# Editing a minibinder against a Clostridiaceae restriction-modification specificity protein

A protein surface that mixes aromatic and aliphatic side chains with charged ones poses a double problem: a binder must cover the nonpolar groups without stripping water from charges that it cannot pair. The site studied here was such a surface, largely helical, on a type I restriction modification DNA specificity domain-containing protein from Clostridiaceae. All structures and binding effects below were computed, and none was measured.

Target sequence: MFGDQNTNSKNLEKVYLKDISELITKGASPNWQGIEYVDDDTQTLFVTSENVREGYIDLSKKKYLMDAFNEKQKRSILNNGDFLINIVGASIGRAAQFNLDIKANINQAVALVRIKKGLVNDKYMLEYLNSPKALQMYKSMQVSVARANLSLQNINDLEILLPPMELQNQFANFVKQVDKLKFILHLV

Starting binder sequence: MREIVEVLREILRLAEKLSEPALRFFQPLFEDFIDSRLGDSPWVRILRAMLRRVAERRRRRRR

Here is the predicted structure of the unmutated complex.
Amino acid sequence: MFGDQNTNSKNLEKVYLKDISELITKGASPNWQGIEYVDDDTQTLFVTSENVREGYIDLSKKKYLMDAFNEKQKRSILNNGDFLINIVGASIGRAAQFNLDIKANINQAVALVRIKKGLVNDKYMLEYLNSPKALQMYKSMQVSVARANLSLQNINDLEILLPPMELQNQFANFVKQVDKLKFILHLV
Amino acid sequence: MREIVEVLREILRLAEKLSEPALRFFQPLFEDFIDSRLGDSPWVRILRAMLRRVAERRRRRRR
Repeated sequence: MFGDQNTNSKNLEKVYLKDISELITKGASPNWQGIEYVDDDTQTLFVTSENVREGYIDLSKKKYLMDAFNEKQKRSILNNGDFLINIVGASIGRAAQFNLDIKANINQAVALVRIKKGLVNDKYMLEYLNSPKALQMYKSMQVSVARANLSLQNINDLEILLPPMELQNQFANFVKQVDKLKFILHLV
Repeated sequence: MREIVEVLREILRLAEKLSEPALRFFQPLFEDFIDSRLGDSPWVRILRAMLRRVAERRRRRRR
């Protein structure tokens, strides 16, 4: 019945990440900007690939930069809801979502992806970006063993399976229960 | 013990209520996701067995 027009729903629901994003960029090195680290938590939180873990941002060790960094790197100032993806080194592909009420920016080893409103369930997208399927795509995009990195063009061209919001919500609910089971099993 | 059973029941409830498009769309993700997230334990084997029975019942209804 649905085979004539929609023989493969995966193909009809594939989009490039750039096509659903209002911003894809990366940060910069503070050294090249002449900006110092400071021991002042009222300044800009500096998020690097060391902080971006699979599914969360690890703030056990915090670094701050003078707010002047934000004046030089306005495009990479973080907003709530932004996805962060590691693009350099052994941690390539680890993704997290920024949801803190803190001035923050990123270094050059982290890509920022700001998705257009209303297109994604955040839990679905976060799970997709950390999924084995996404990890395989990151591996296929990397050049030889001499360099382990992803370019912004690689991130732009990431293929996203983007089903209707209802399906995304059903997946997210399922994942939440699986995560709850995982937590309980580790306690036992 | 009770918490594990309650979570398993909720997972099965969600699986029973997935739309057919959702089930079809997510099929390539399920095995990888469960294996990568949960690993292998007696409880996970029970979950897999119960999910297989849900999927089998739903396939029979489609006919």

A script chose the edits to this 63-residue minibinder. Each trial was made from, and compared with, the best design up to that point, called the working design. Edits always refer to the binder, and target residues are identified as such. The starting design had no reliably modelled placement on the target, so its residues had no assignable contacts.

## Trial 1: p.Ser19Glu, p.Leu29Ile, p.Leu38Ile

Loop residue Ser19 gained a charge, while Leu29 in helix 2 and Leu38 in a later loop became β-branched. After these edits, the binder was predicted to bind more loosely, and the working design was unchanged. The variant also lacked a dependable placement, leaving no contacts to explain the loss.

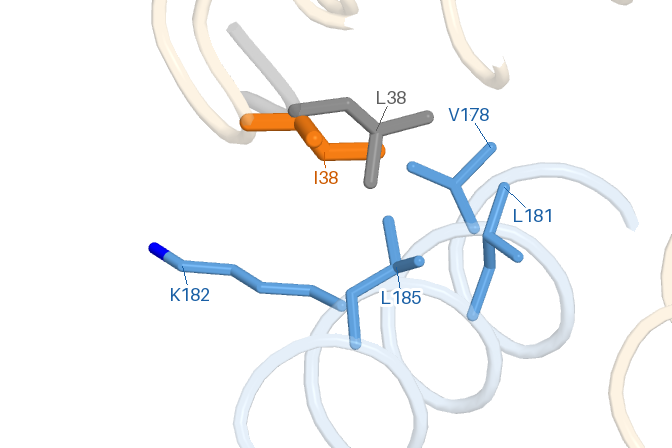
Close-up of p.Leu38Ile with target Val178, Leu181, Lys182 and Leu185, showing the old side chain in gray, the new one in orange and target residues in blue. Each close-up shows one of several predicted models, with close polar atoms joined by dashes; the description keeps to bonds found in a majority of the models.

## Trial 2: p.Leu18Val, p.Arg24Glu, p.Trp43Tyr

These edits shortened loop residue Leu18, reversed the charge of Arg24 in helix 2 and put a smaller ring at Trp43 in helix 3. The set was a wash for predicted binding and was not kept. The binder's position remained uncertain.

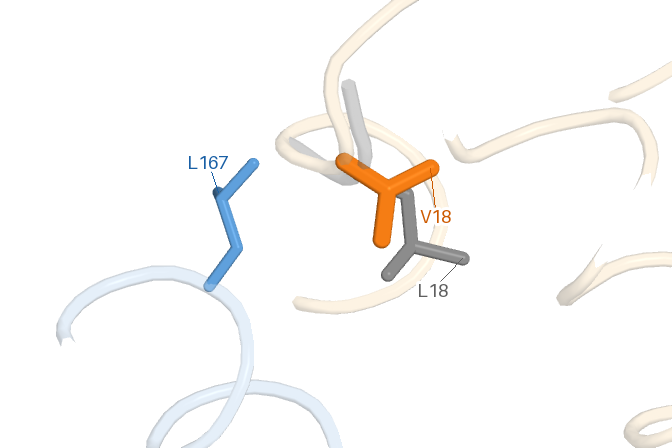
p.Leu18Val with target Leu167, the old binder superposed on the new pose.

## Trial 3: p.Asp32Lys, p.Leu38Tyr

Asp32 in helix 2 changed from acidic to basic, and loop residue Leu38 became aromatic. The variant was predicted to bind less strongly than the working design and was dropped. No trustworthy interface emerged to suggest why.

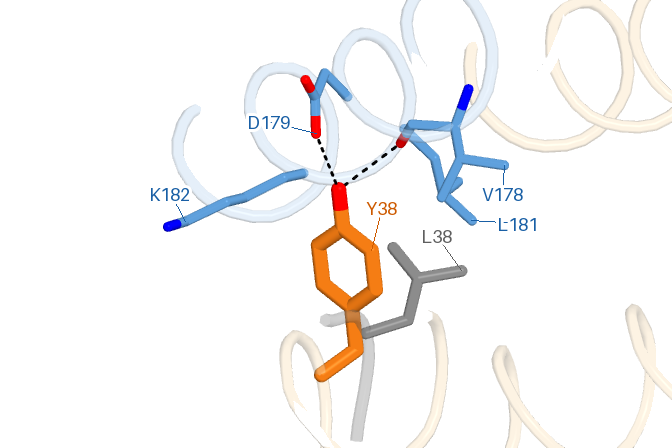
p.Leu38Tyr with target Val178, Asp179, Leu181 and Lys182.

## Trial 4: p.Ile4Leu, p.Leu18Glu, p.Val44Leu

Ile4 in helix 1 and Val44 in helix 3 became leucines, and loop residue Leu18 became acidic. Predicted binding went down, and the edits were discarded. Leucine generally suits helices better than β-branched residues do, but this variant still found no definite placement.

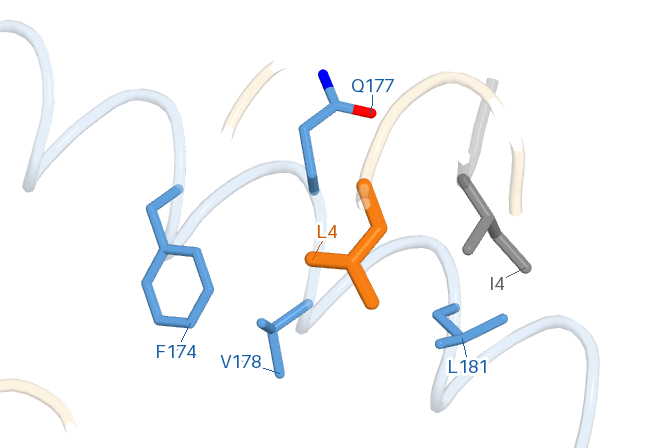
p.Ile4Leu with target Phe174, Gln177, Val178 and Leu181, the old binder superposed on the new pose.

## Trial 5: p.Glu3Met, p.Ile4Phe, p.Phe26His

Glu3 and Ile4 in helix 1 became methionine and phenylalanine, and Phe26 in helix 2 received a more polar ring. Predicted affinity stayed near that of the working design, which was retained.

Contacts could nevertheless be assigned. Met3 touched target Val188, and Phe4 met target Leu185. His26 lay against target Tyr124 and Phe171 and hydrogen-bonded to the backbone of target Leu167. A describable interface thus did not by itself mean stronger predicted binding.

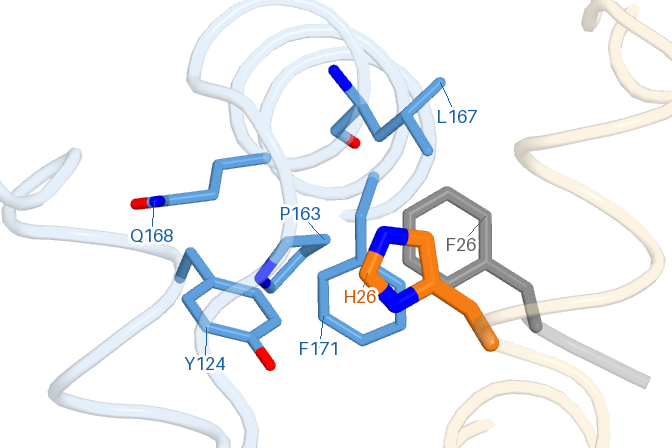
p.Phe26His with target Tyr124, Pro163, Leu167, Gln168 and Phe171.

## Trial 6: p.Ile4Phe, p.Glu10Ser, p.Ser19Ala

Phenylalanine again replaced Ile4, while Glu10 in helix 1 lost its charge and loop residue Ser19 its hydroxyl. With these edits, the binder was expected to bind more loosely, and they were set aside. The placement was unresolved, so Phe4 was evidently not enough to ensure the contacts of trial 5.

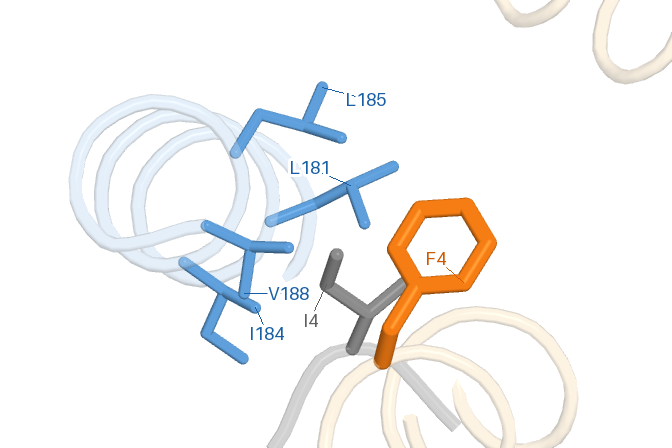
p.Ile4Phe with target Leu181, Ile184, Leu185 and Val188.

## Trial 7: p.Leu18Tyr, p.Asp32Phe, p.Arg37Ala

Aromatic rings replaced loop residue Leu18 and Asp32 in helix 2, and Arg37 in the same helix was truncated. This combination was a predicted setback and was not adopted. The added nonpolar surface found no reliable partner on the target.

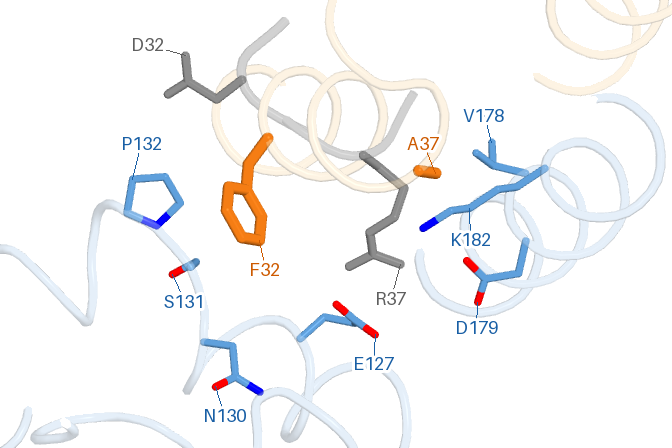
p.Arg37Ala and p.Asp32Phe with target residues including Glu127, Pro132, Val178 and Asp179.

## Trial 8: p.Glu3Tyr, p.Leu8Arg, p.Leu18Ser

In helix 1, Glu3 became aromatic and Leu8 basic, while loop residue Leu18 became small and polar. The model suggested weaker binding than for the working design, which stood. Losing the leucines may have cost nonpolar packing, but the model was too uncertain to show this.

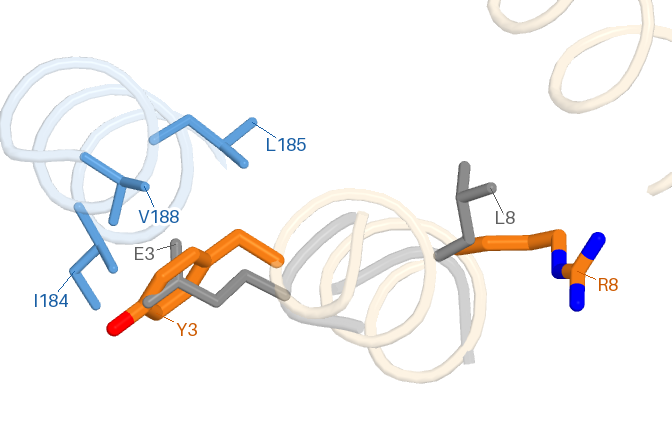
p.Glu3Tyr and p.Leu8Arg with target Ile184, Leu185 and Val188, the old binder superposed on the new pose.

## Trial 9: p.Val7His, p.Ala22Val, p.Phe30Val

Val7 in helix 1 gained a polar ring, and valine replaced both loop residue Ala22 and Phe30 in helix 2. Computed binding declined, and the set was rejected. Without a settled interface, the cause could not be traced.

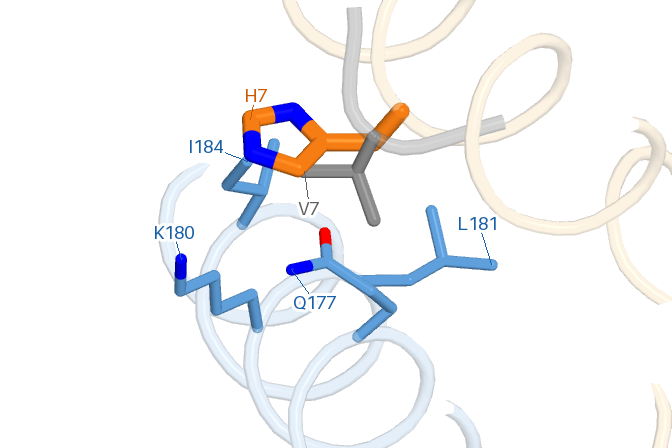
p.Val7His with target Gln177, Lys180, Leu181 and Ile184.

## Trial 10: p.Glu3Asp, p.Val7Ala

Glu3 and Val7, a turn apart in helix 1, were both shortened. Predicted affinity was about the same, so the starting sequence remained the working design. Asp3 rested on target Ile184 and Ala7 on target Leu181, placing helix 1 beside the target's C-terminal helix, as in trial 5.

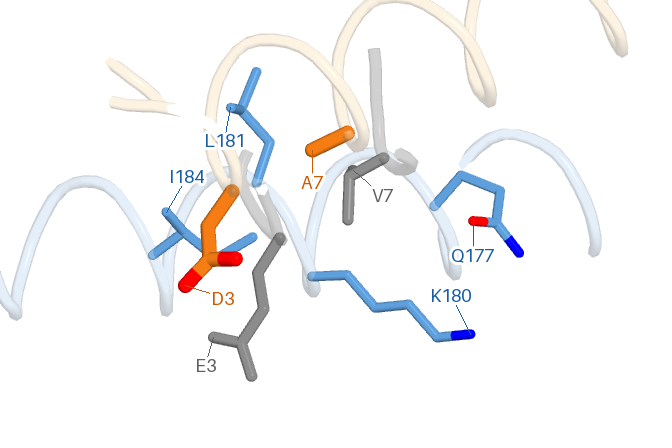
p.Val7Ala and p.Glu3Asp with target Gln177, Lys180, Leu181 and Ile184.

## Trial 11: p.Pro28Glu, p.Asp32Gly, p.Ser41His

Pro28 and Asp32 in helix 2 and Ser41 in the following loop were replaced, none having had assignable contacts. After these edits, the binder was predicted to bind far more tightly, and the variant became the working design.

His41 packed against target Leu185, whereas Glu28 and Gly32 made no persistent target contact. The histidine ring may have helped cover that exposed leucine. Removing proline also restores a backbone hydrogen-bond donor, which may have regularized helix 2. These contributions could not be separated.

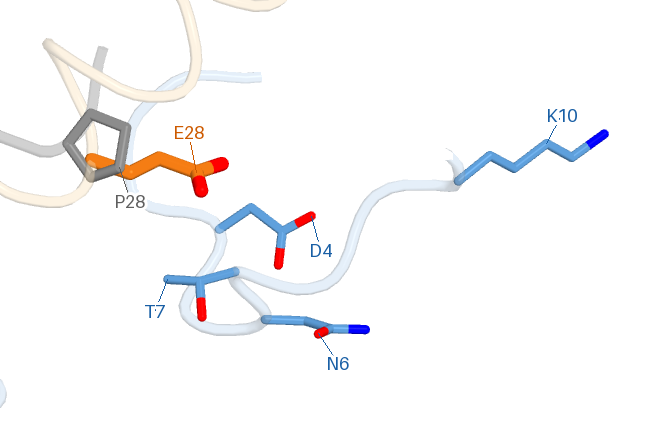
p.Pro28Glu with target Asp4, Asn6, Thr7 and Lys10.

## Trial 12: p.Leu38Tyr, p.Trp43Gln

Loop residue Leu38 had contacted target Val178 and Lys182, and Trp43 in helix 3 had covered target Leu185. Their joint replacement was predicted to be a large setback and was not carried forward.

Tyr38 kept the leucine's partners and added a hydrogen bond to target Asp179, while Gln43 touched target Leu181 instead of Leu185. The binder shifted, with Ile4 leaving target Ile184 and Val7 leaving target Lys180 and Leu181. The new hydrogen bond apparently could not offset the disturbed nonpolar packing. Either edit could have been responsible, and Tyr38 had also appeared in the lower-ranked variant of trial 3.

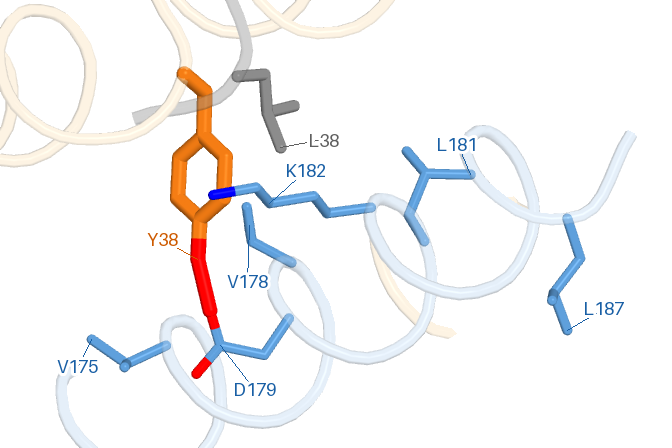
p.Leu38Tyr with target residues including Val178, Asp179, Leu181 and Lys182.

## Trial 13: p.Phe26Tyr, p.Gln27Leu

In helix 2, Phe26 had packed against target Phe171 and Phe174, while Gln27 had no lasting partner. The variant was predicted to bind far less strongly than the working design and was discarded.

The binder no longer had a reliable placement. The added hydroxyl may have fitted poorly among the target's rings, although His26 had been accommodated in trial 5, so polarity alone was an insufficient explanation. Leu27 may also have contributed.

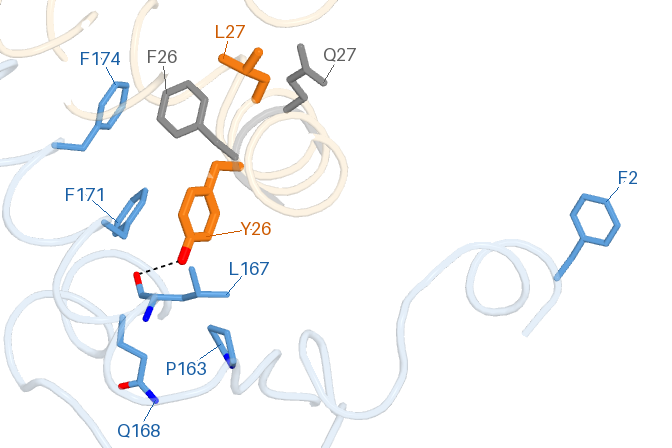
p.Phe26Tyr and p.Gln27Leu with target residues including Pro163, Leu167, Phe171 and Phe174.

## Trial 14: p.Phe30Tyr, p.Arg62Ala

Phe30 in helix 2 had touched target Phe171, and Arg62 in helix 3 had made no sustained contact. Predicted binding went up, and both edits entered the working design.

Tyr30 kept target Phe171, reached target Ser131 and Pro132, and hydrogen-bonded to target Glu127. Ala62 stayed off the interface. In the binder's first loop, Pro21 gained target Leu167, while Ala22 and the Ser19 backbone engaged target Gln170. Tyrosine plausibly suited this boundary between aromatic and acidic surface, though it was not tested alone.

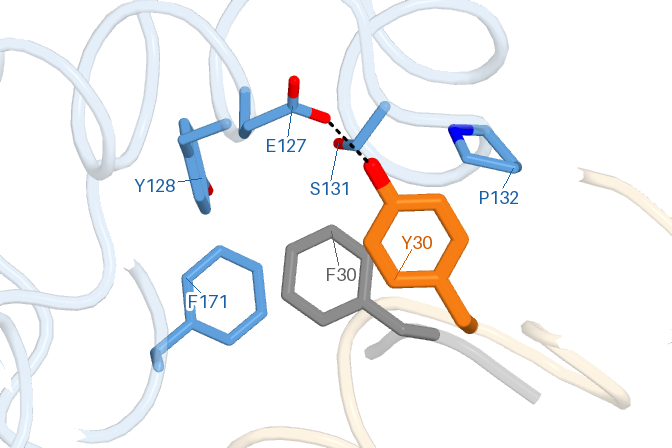
p.Phe30Tyr with target Glu127, Tyr128, Ser131, Pro132 and Phe171.

## Trial 15: p.Val7Arg, p.Ala22Tyr, p.Phe33Ala

Val7 in helix 1 had contacted target Lys180, Leu181 and Ile184, and loop residue Ala22 had touched target Gln170. Phe33 in helix 2 had lain on target Phe174, Val175 and Val178. Predicted affinity fell far below that of the working design, and the edits were dropped.

The binder moved. Arg7 now met target Phe174, Tyr22 reached target Leu12, Pro163 and Leu167, and Ala33 touched target Phe171. Ile4 slid from target Ile184 and Leu185 to Phe174, Gln177 and Leu181. A long cation beside target Lys180 and Leu181 may have displaced helix 1, but this trial alone could not exclude the other edits.

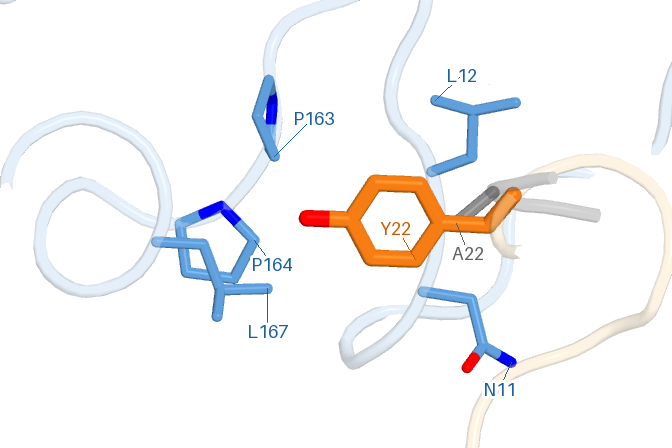
p.Ala22Tyr with target Asn11, Leu12, Pro163, Pro164 and Leu167, the old binder superposed on the new pose.

## Trial 16: p.Ala22Tyr, p.Ile34Val, p.Ser36His

Loop residue Ala22 had touched target Gln170. In helix 2, Ile34 had contacted target Phe174 and Val178, while Ser36 had no regular partner. After these edits, the binder was predicted to bind more loosely, and the working design was kept.

In a shifted pose, Tyr22 met target Leu12, Pro164 and Leu167. His36 hydrogen-bonded to target Glu54 and touched target Pro132. The shorter Val34 lost target Val178, Leu14 left target Gln177, and Ser19 lost its hydrogen bonds to target Gln170. The peripheral gains apparently did not repay these losses along the target helix.

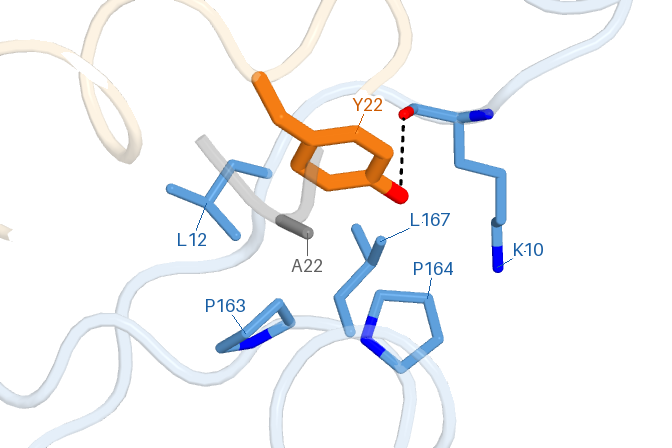
p.Ala22Tyr with target Lys10, Leu12, Pro163, Pro164 and Leu167, the old binder superposed on the new pose.

## Trial 17: p.Phe25Asn, p.Leu29Met

In helix 2, Phe25 had covered target Leu12, Tyr124, Leu161 and Pro163, and Leu29 had contacted target Tyr128, Lys133 and Phe171. The pair was a predicted setback and was not retained.

Asn25 held no consistent contact, while Met29 kept target Phe171 and moved onto target Tyr124 and Leu161. Methionine seemed to fill only part of the space vacated by the ring, suggesting that a small amide was a poor match for this nonpolar patch.

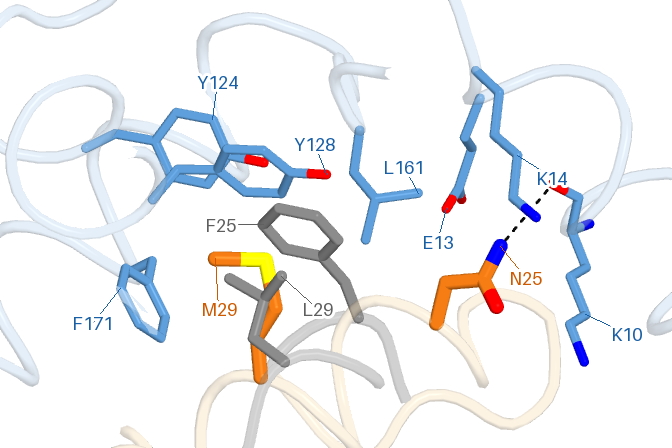
p.Leu29Met and p.Phe25Asn with target residues including Tyr124, Tyr128, Leu161 and Phe171.

## Trial 18: p.Arg9Glu, p.Ala22Tyr, p.Phe33Ala

Arg9 in helix 1 had no stable target contact. Loop residue Ala22 had touched target Gln170, and Phe33 in helix 2 had covered target Phe174, Val175 and Val178. The variant was predicted to bind more strongly than the working design and replaced it.

The pose shifted, and Tyr22 spread across target Leu12, Leu161, Pro163, Pro164 and Leu167. Ala33 touched target Phe171, and Glu9 remained off the interface. Phe25 gained target Tyr128 and Phe26 gained target Pro163, while the Ser19 backbone lost its bond to target Gln170. Tyrosine's broad nonpolar contact may have outweighed the smaller side chain at position 33. Trial 15 had shared both edits, which pointed to Arg7 as its liability, although a benefit from Glu9 could not be excluded.

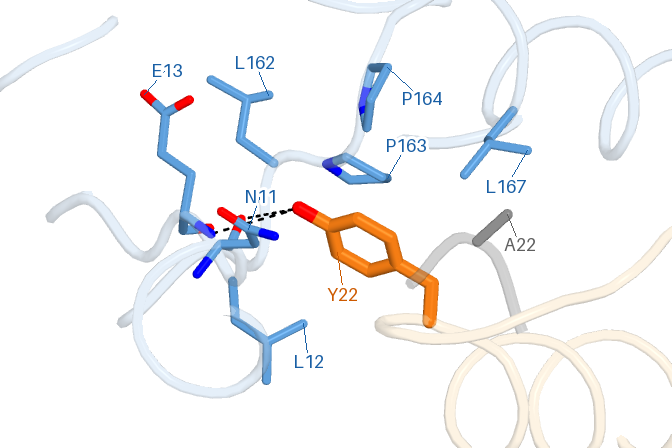
p.Ala22Tyr with target residues including Leu12, Pro163, Pro164 and Leu167, the old binder superposed on the new pose.

## The final design and what the target favored

The trial 18 variant was the best overall, with a confidently modelled interface and far stronger predicted binding than the start. It carried p.Arg9Glu, p.Ala22Tyr, p.Pro28Glu, p.Phe30Tyr, p.Asp32Gly, p.Phe33Ala, p.Ser41His and p.Arg62Ala.

Final binder sequence: MREIVEVLEEILRLAEKLSEPYLRFFQELYEGAIDSRLGDHPWVRILRAMLRRVAERRRRRAR

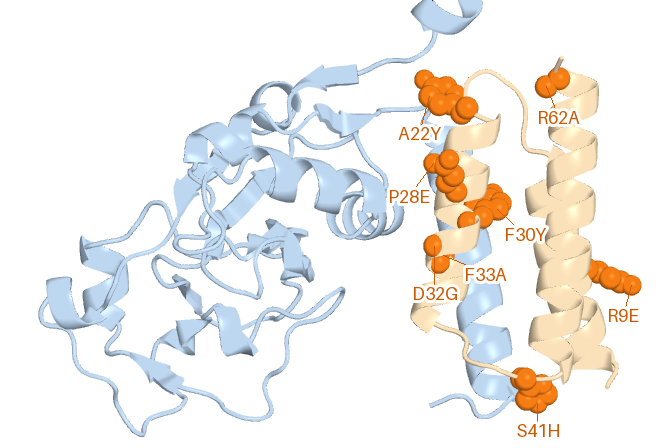
The final complex, with the target in pale blue, the binder in pale orange and side chains that differ from the start as orange spheres.

The predictions favored aliphatic side chains at binder positions 4, 7, 8, 11 and 14, lining the target helix from Asn173 to Leu185. Binder Leu38, His41 and Trp43 covered the far end, around target Val178, Lys182 and Leu185.

They also favored an aromatic cluster of binder Tyr22, Phe25, Phe26 and Tyr30, supported by Leu29 and Ile34, over the surface formed by target Leu12, Tyr124, Leu161, Pro163, Leu167, Phe171 and Phe174. Alanine sufficed at position 33 in this setting. Polar pairing lay at the margins, where binder Glu10 hydrogen-bonded to target Asn173 and binder Arg37 formed salt bridges with target Glu127 and Asp179. Tyr30 no longer bonded to target Glu127, so that interaction appeared dispensable.

Because edits always came in groups, the cautions are inferences. The predictions argued against arginine at binder position 7, a small polar residue at 25, tyrosine at 26 together with leucine at 27, and a return to the original Pro28, Asp32 and Ser41. They likewise disfavored giving up nonpolar packing around positions 34, 38 and 43 in exchange for peripheral hydrogen bonds.